Scientist: The surface this nanobody covers is a mostly helical patch on a DUF1871 domain-containing protein from Lottiidibacillus patelloidae.

The target sequence is MTIKWREERMRQLNEKILKIIHEWDPYRTEQFSNDAEAADVIQLVHSGLNIEKLSVEIKKVYDHSFEGDLPLSKCRNLAEKVHELFMNSSC

The starting binder is EVQLVESGGGLVQPGGSLRLSCAASGGTFSLYYMGWFRQAPGKEREFVAAIQELYVIIAYADSVKGRFTISADNSKNTAYLQMNSLKPEDTAVYYCAKWLPGSDRDWGQGTLVTVSS

Folding the sequences together gives this model.
């Protein structure tokens, strides 16, 4: 398995994760896609957290950026989808 | 302490190109995001582009897709922003940033890009 093949698999995985984040994002508008926050979440997915920890970290990202208090249950819904995608793509 | 040094800003005509550089000191580079935000007069700072090389994560604001390209050289702890097809609305102070998810960003001091006839 070459470095080029690994990078292409990563890129494809990240594109799928990004789509899920965009469809989930409660703060996203036509003018504000929130790609900085989405990028942060993508890295968290790769870090190998379990769903509970990933949910907490997603909440931290969005609460920090939007000075809010996003429900942990909403963050868990995202975490479950992207975690499943990540686990299914792993060798 | 992380220090970020931007360079490459300047005055350019519409349709022109500039390349911004951001050299970072200290720390593990490949795990961090490096990126750019920009702030035009009277506007809020907005995201432009970010790159994280370990997981091959690259993101762009919709307004710059197809015109700007972000890249990185981990051996030099440096990120680059190639800006092509520049428009007057790209005029702003461009700030380099370095961060991990959920943490405050470290910011550079900014480099001015002016796109004008």
């Amino acid at each position: 398995m070459t470095i080029k093949w690994r990078e292409e698999r990563m890129r494809q995985l990240n594109e799928k994760i990004l789509k899920i984040i965009h469809e989930w994002d409660p703060y996203r508008t036509e003018q504000f896609s929130n790609d900085a926050e989405a990028a942060d979440v993508i890295q968290l997915v790769h870090s190998g957290l379990n769903i509970e920890k990933l949910s907490v970290e997603i909440k931290k990202v969005y609460d920090h950026s939007f000075e809010g208090d996003l429900p942990l249950s909403k963050c868990r819904n995202l975490a479950e989808k992207v975690h499943e995608l990540f686990m299914n793509s792993s060798c | 302490e992380v220090q970020l040094v931007e360079s490459g800003g300047g005055l350019v005509q519409p349709g022109g190109s500039l390349r911004l550089s951001c050299a970072a000191s200290g720390g593990t580079f490949s795990l961090y995001y490096m990126g750019w935000f920009r702030q035009a007069p009277g506007k809020e700072r907005e995201f432009v582009a970010a790159i994280q090389e370990l997981y091959v994560i690259i993101a762009y604001a919709d307004s710059v897709k197809g015109r700007f390209t972000i890249s990185a050289d981990n051996s030099k702890n440096t990120a680059y922003l190639q800006m092509n097809s520049l428009k007057p609305e790209d005029t702003a102070v461009y700030y380099c940033a370095k961060w991990l998810p959920g943490s405050d960003r470290d910011w550079g001091q900014g480099t001015l890009v002016t796109v004008s006839s």

How do they fit together, numbering each chain sequentially rather than by an antibody scheme?

Colleague: The structures and the changes in binding all come from computer predictions, with nothing measured at the bench. The target's Gln43 is central, flanked by Ala39, Asp40, Ile42, Leu44 and His46, and all three binder CDRs reach it. CDR2 also extends to the target's Glu7, Met10 and Asn14, while the binder's framework Phe47 rests on the target's Asp35 and Ala36.

Scientist: What happens with P101Y and G102S together in CDR3?

Colleague: That variant ranks worse than the start. The binder's Pro101 sits against the target's Asp40, Gln43 and Leu44, and Gly102 grazes Asp40 and Val61. After the change, the binder cannot be placed reliably. Added bulk or altered backbone preferences could disturb the loop, but neither mutation can be singled out.

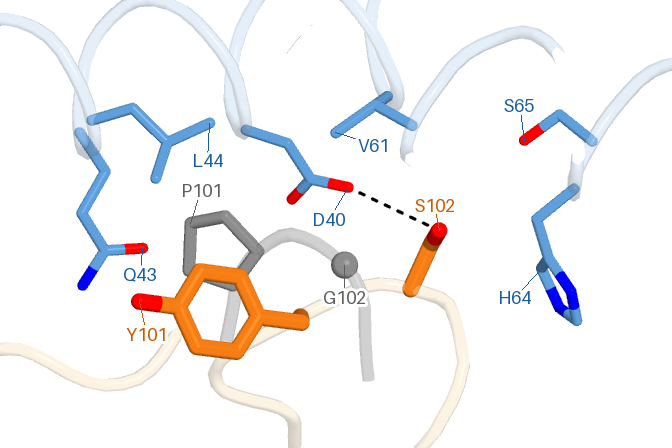
P101Y and G102S near the target's Asp40, Gln43, Leu44 and Val61, with old side chains gray, new ones orange and target residues blue. Dashes in these pictures mark polar contacts in a single prediction; the text goes by what most predictions agree on, which may be fewer bonds.

Scientist: And Y55L in CDR2?

Colleague: Computed binding goes down. The binder's Tyr55 lies against the target's Gln43 and His46, and its backbone hydrogen-bonds to Asn14. The leucine variant has no dependable binding geometry. Leucine keeps that backbone, so the likely loss is the broad aromatic face.

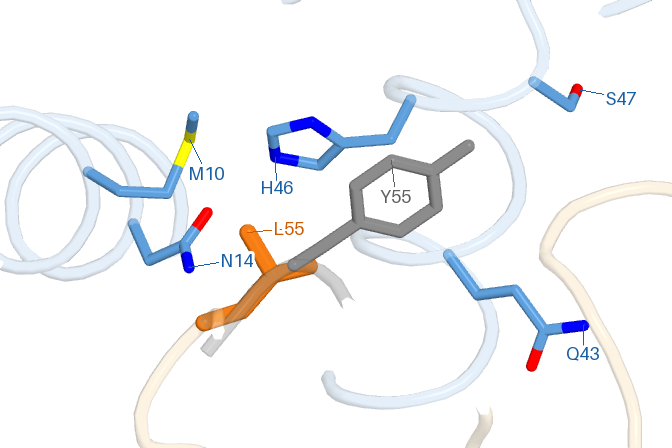
Y55L with the target's Asn14, Gln43 and His46.

Scientist: What about its neighbor, L54M?

Colleague: It ranks better and becomes the current lead. The binder's Leu54 makes a backbone hydrogen bond to the target's Arg6, whereas the more flexible methionine has no consistent contact with the target. The contacts do not explain this gain.

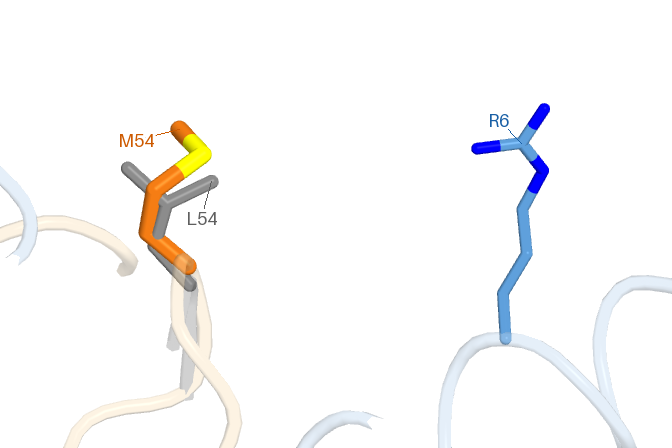
L54M beside the target's Arg6.

Scientist: With Met54 in place, how does P101V fare?

Colleague: Far worse than the current lead. Proline's contacts with the target's Asp40, Gln43 and Leu44 give way to an uncertain placement of the binder. Valine is similar in size, but it branches near the backbone and lacks proline's constraining ring, which may matter in these surroundings.

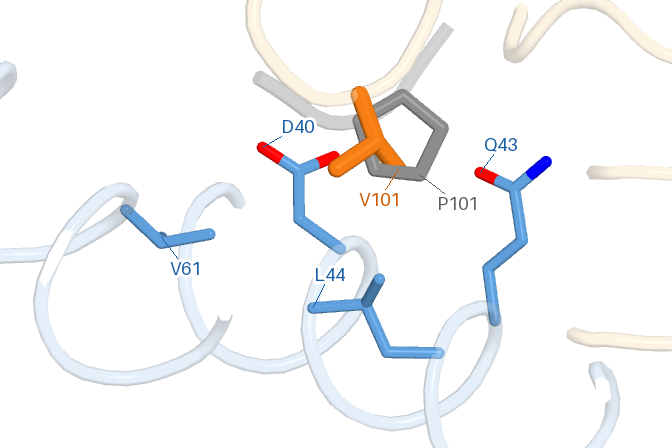
P101V against the target's Asp40, Gln43 and Leu44.

Scientist: Suppose CDR3 takes L100V and D104F.

Colleague: Computed binding drops sharply. In the current lead, Leu100 only brushes the target's Gln43, and Asp104 its His64. The variant yields no trustworthy complex. Such light contacts hardly account for that, so shortening one side chain and swapping a charge for an aromatic ring may affect the loop itself.

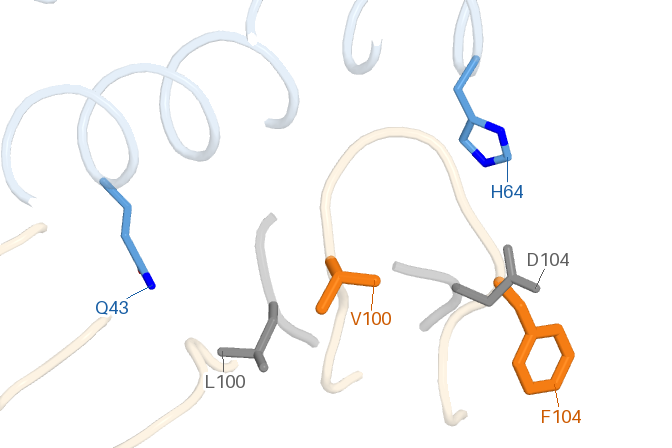
L100V and D104F overlaid on the earlier design's pose, near the target's Gln43 and His64.

Scientist: How about I57M with P101E?

Colleague: The pair ranks much worse. The binder's Ile57, in CDR2, nestles against the target's Ile42 and Gln43, and Pro101 covers Asp40, Gln43 and Leu44. No convincing arrangement emerges with the replacements. Glutamate could be repelled by Asp40, and methionine may fit less snugly than isoleucine, though their effects are not separated.

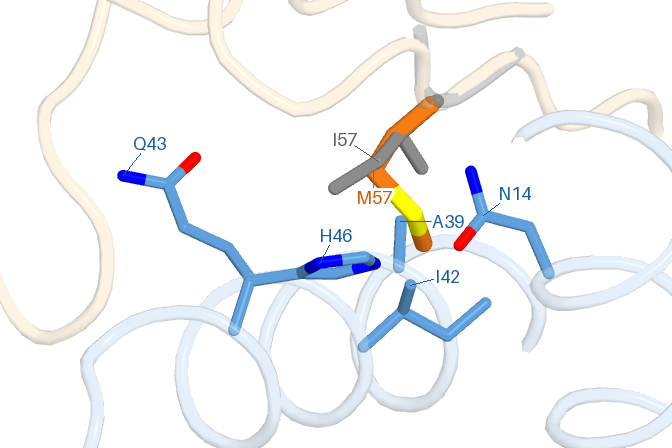
I57M overlaid on the earlier design's pose, with the target's Ala39, Ile42 and Gln43.

Scientist: And L100Y with P101S?

Colleague: Computed binding falls steeply, and the docking is uncertain. The binder's Leu100, which just reaches the target's Gln43, becomes bulkier, while Pro101 becomes small and polar. Serine plausibly offers too little nonpolar surface to the target's Leu44, but the tyrosine could also contribute.

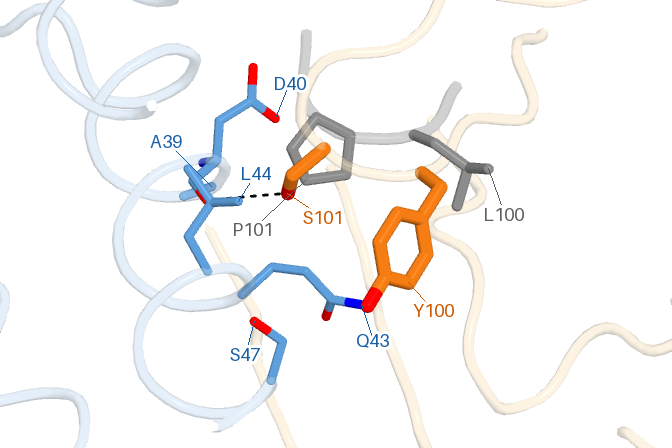
L100Y and P101S near the target's Asp40, Gln43 and Leu44.

Scientist: What does Y55Q do?

Colleague: It ranks far below the current lead. Tyrosine's fit against the target's Gln43 and His46 is not replaced by any reliable set of contacts. Glutamine can form hydrogen bonds, but it is flexible and narrower. Together with the leucine result, this suggests that the ring matters more than polarity or greasiness alone.

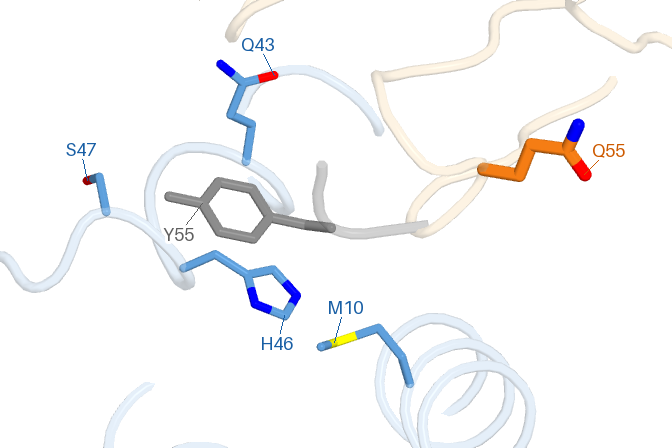
Y55Q overlaid on the earlier design's pose, beside the target's Gln43 and His46.

Scientist: And if Y55Q comes with Y33D?

Colleague: Computed binding again goes down a long way, with no credible placement. The binder's Tyr33, in CDR1, hydrogen-bonds to the backbone of the target's Ala39 and leans on Ala39 and Gln43. Aspartate would bring negative charge near the target's Asp40. However, Y55Q already causes a large drop alone, so this says little about position 33.

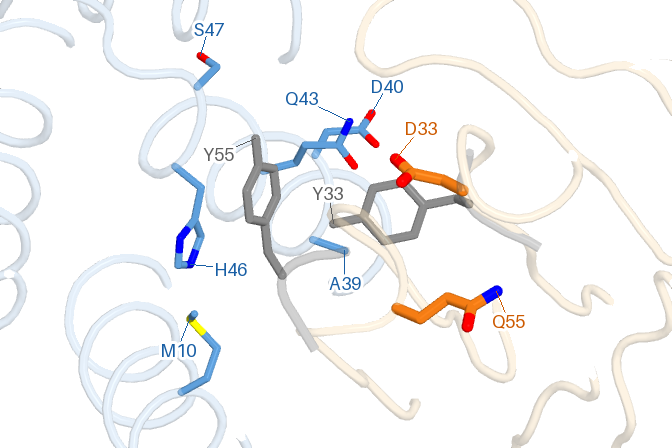
Y33D and Y55Q overlaid on the earlier design's pose, with the target's Ala39, Asp40, Gln43 and His46.

Scientist: What about Y33I together with P101V?

Colleague: This variant ranks far better, and both mutations enter the current lead. The binder's Ile33 gives up tyrosine's hydrogen bond and its contacts with the target's Ala39 and Gln43, resting on Asp40 instead. Val101 covers Asp40, Gln43 and Leu44, as proline does.

P101V alone ranks far worse on the same background, so valine's effect depends on the residue at 33. Perhaps two compact, branched side chains share the space around Asp40 more comfortably than tyrosine and valine. Without a variant carrying only Y33I, it is unclear whether valine adds anything.

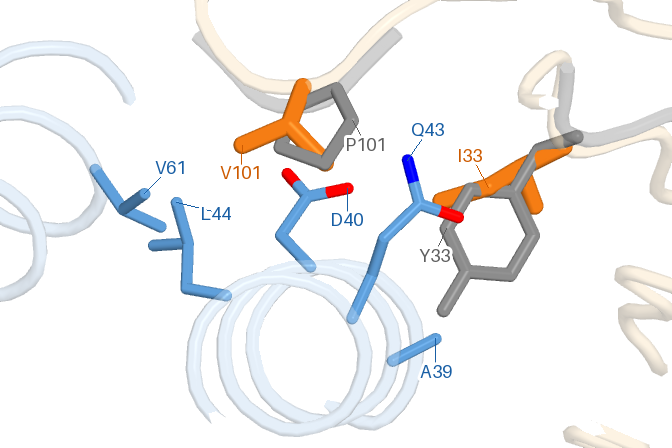
Y33I and P101V around the target's Ala39, Asp40, Gln43 and Leu44.

Scientist: From that lead, how does Q52Y do?

Colleague: Computed binding plunges. The binder's Gln52, in CDR2, both touches and hydrogen-bonds to the target's Gln43, and with tyrosine the complex is poorly defined. Two glutamine amides can pair as donor and acceptor. A rigid ring probably cannot reproduce that fit in so crowded a spot.

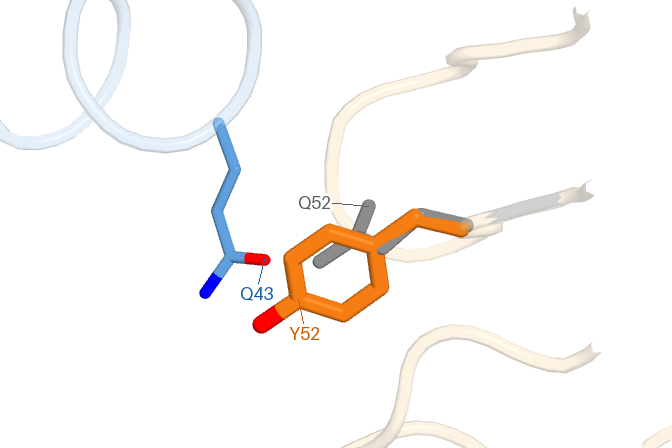
Q52Y beside the target's Gln43.

Scientist: What of Y55S with A59R?

Colleague: They rank much worse, leaving the binder's position in doubt. Serine removes the ring that meets the target's Gln43 and His46. The binder's Ala59 only skims the target's Asp35, and although arginine might seem a natural partner for that acid, no reliable pairing appears. The missing ring could explain the drop, so arginine's own effect is unknown.

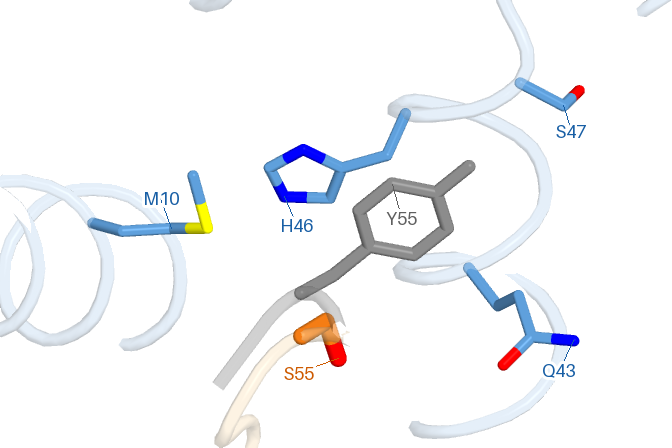
Y55S overlaid on the earlier design's pose, near the target's Gln43 and His46.

Scientist: And Y55I with R105H?

Colleague: Computed binding is far lower, without a dependable model of the contacts. Isoleucine lacks Tyr55's flat face for the target's Gln43 and His46. In CDR3, the binder's Arg105 forms a salt bridge with the target's Glu37, which the shorter, mostly neutral histidine is unlikely to keep. Either loss may contribute.

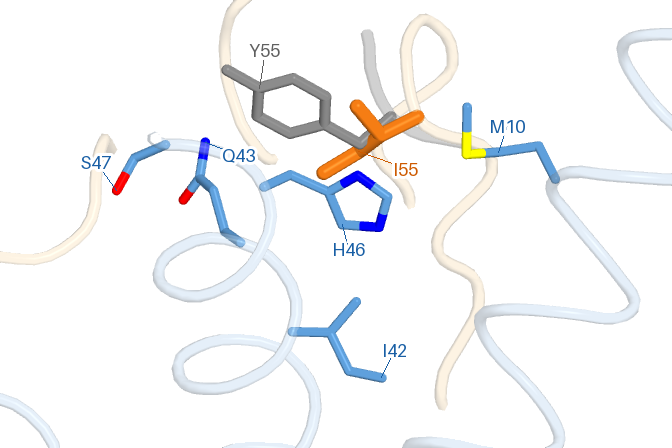
Y55I with the target's Met10, Gln43 and His46.

Scientist: What happens with V101F?

Colleague: It ranks far worse, and here the new contacts can be read. The binder's Phe101 still meets the target's Gln43 and Leu44 and adds a backbone hydrogen bond to Gln43. But valine's contact with Asp40 disappears, as does the hydrogen bond from the binder's Gln52 to Gln43. The ring seems too large, disturbing the fit around the center.

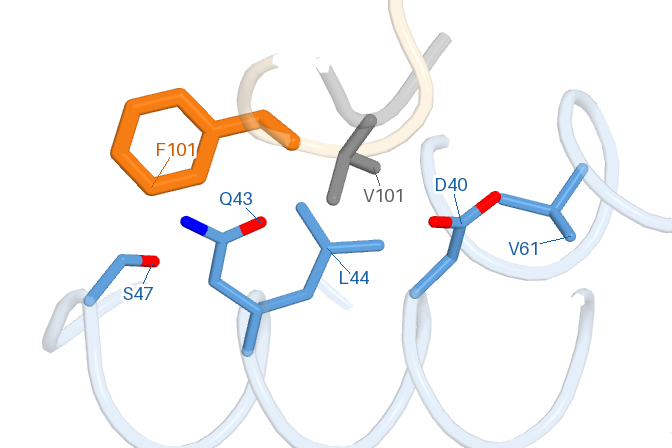
V101F against the target's Asp40, Gln43 and Leu44.

Scientist: And R105L by itself?

Colleague: Computed binding goes down. The salt bridge to the target's Glu37 is lost, and leucine finds no lasting partner. The binder's Ile33 picks up contact with the target's Ala39, apparently without making up the difference. A positive charge seems useful at this acidic edge.

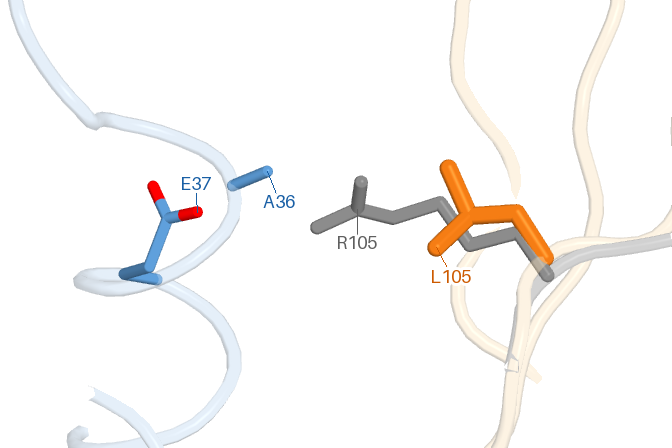
R105L near the target's Ala36 and Glu37.

Scientist: How does A59V compare?

Colleague: It ranks better, so Val59 joins the current lead. Where alanine scarcely reaches the target's Asp35, valine fits against Leu18, Asp35 and Ala39. Its two extra methyl groups probably fill a partly nonpolar gap at this end of CDR2.

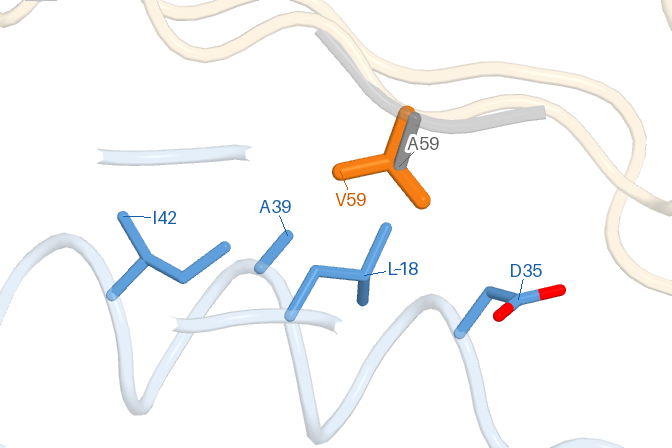
A59V with the target's Leu18, Asp35 and Ala39.

Scientist: What about Y55W?

Colleague: Computed binding is essentially unchanged, and the current lead keeps tyrosine. The binder's Trp55 retains the backbone hydrogen bond to the target's Asn14 and the contact with His46, but trades Gln43 for Met10. The binder's Leu31 also loses its backbone hydrogen bond to Gln43. Those changes may offset each other, and the result supports a preference for an aromatic ring at 55.

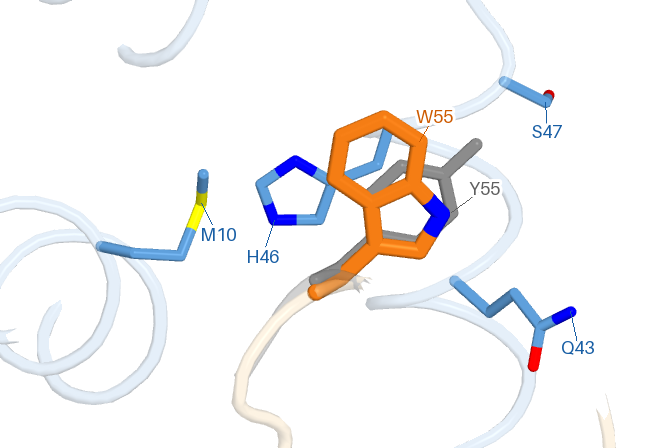
Y55W among the target's Met10, Gln43 and His46.

Scientist: And L31Y with V56I?

Colleague: The variant ranks about level, and neither mutation is kept. In CDR1, Leu31's backbone hydrogen bond to the target's Gln43 becomes a glancing contact from tyrosine. In CDR2, Ile56 does what Val56 does, lying against the target's Glu7, Met10 and Arg11 with a backbone hydrogen bond to Asn14. Both positions appear to have some latitude, though opposing effects could cancel.

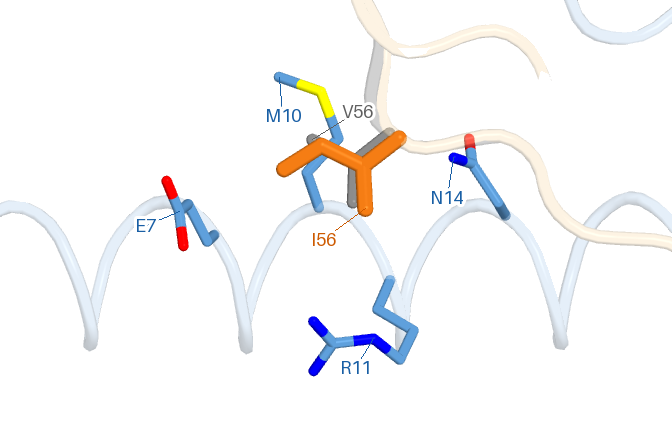
V56I with the target's Glu7, Met10, Arg11 and Asn14.

Scientist: Which design comes out best overall?

Colleague: The one carrying Y33I, L54M, A59V and P101V. It ranks far better than the start, and its interface is confidently predicted.

Its sequence is EVQLVESGGGLVQPGGSLRLSCAASGGTFSLYIMGWFRQAPGKEREFVAAIQEMYVIIVYADSVKGRFTISADNSKNTAYLQMNSLKPEDTAVYYCAKWLVGSDRDWGQGTLVTVSS

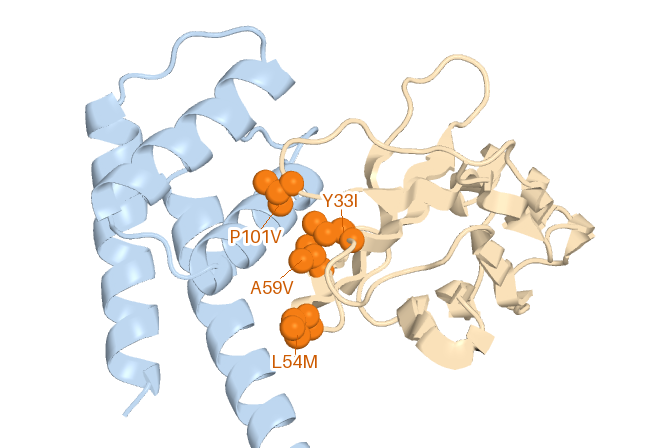
The whole final complex, with the target pale blue, the binder pale orange and side chains that differ from the start as orange spheres.

Scientist: So what does this target want from a binder?

Colleague: The predictions favor a close fit around the target's Gln43, supplied by the binder's Gln52, Ile57, Val101 and an aromatic residue at 55, either tyrosine against Gln43 and His46 or tryptophan shifted toward Met10. They favor compact, branched side chains at binder positions 33 and 101, taken as a pair over the target's Asp40, and valine at 59 toward Leu18 and Ala39. Arginine at 105 is preferred to leucine, probably for its charge, and methionine at 54 is preferred for reasons the contacts leave open.

The modelled interface also rests on the binder's Trp99 hydrogen-bonding to Asp40, the backbone at 55 and 56 bonding to Asn14, and framework Phe37 and Phe47 covering Ala36, though none of these is tested by removal. The predictions argue against nonaromatic residues at 55, bulky rings at 52 or 101, and valine at 101 while tyrosine remains at 33.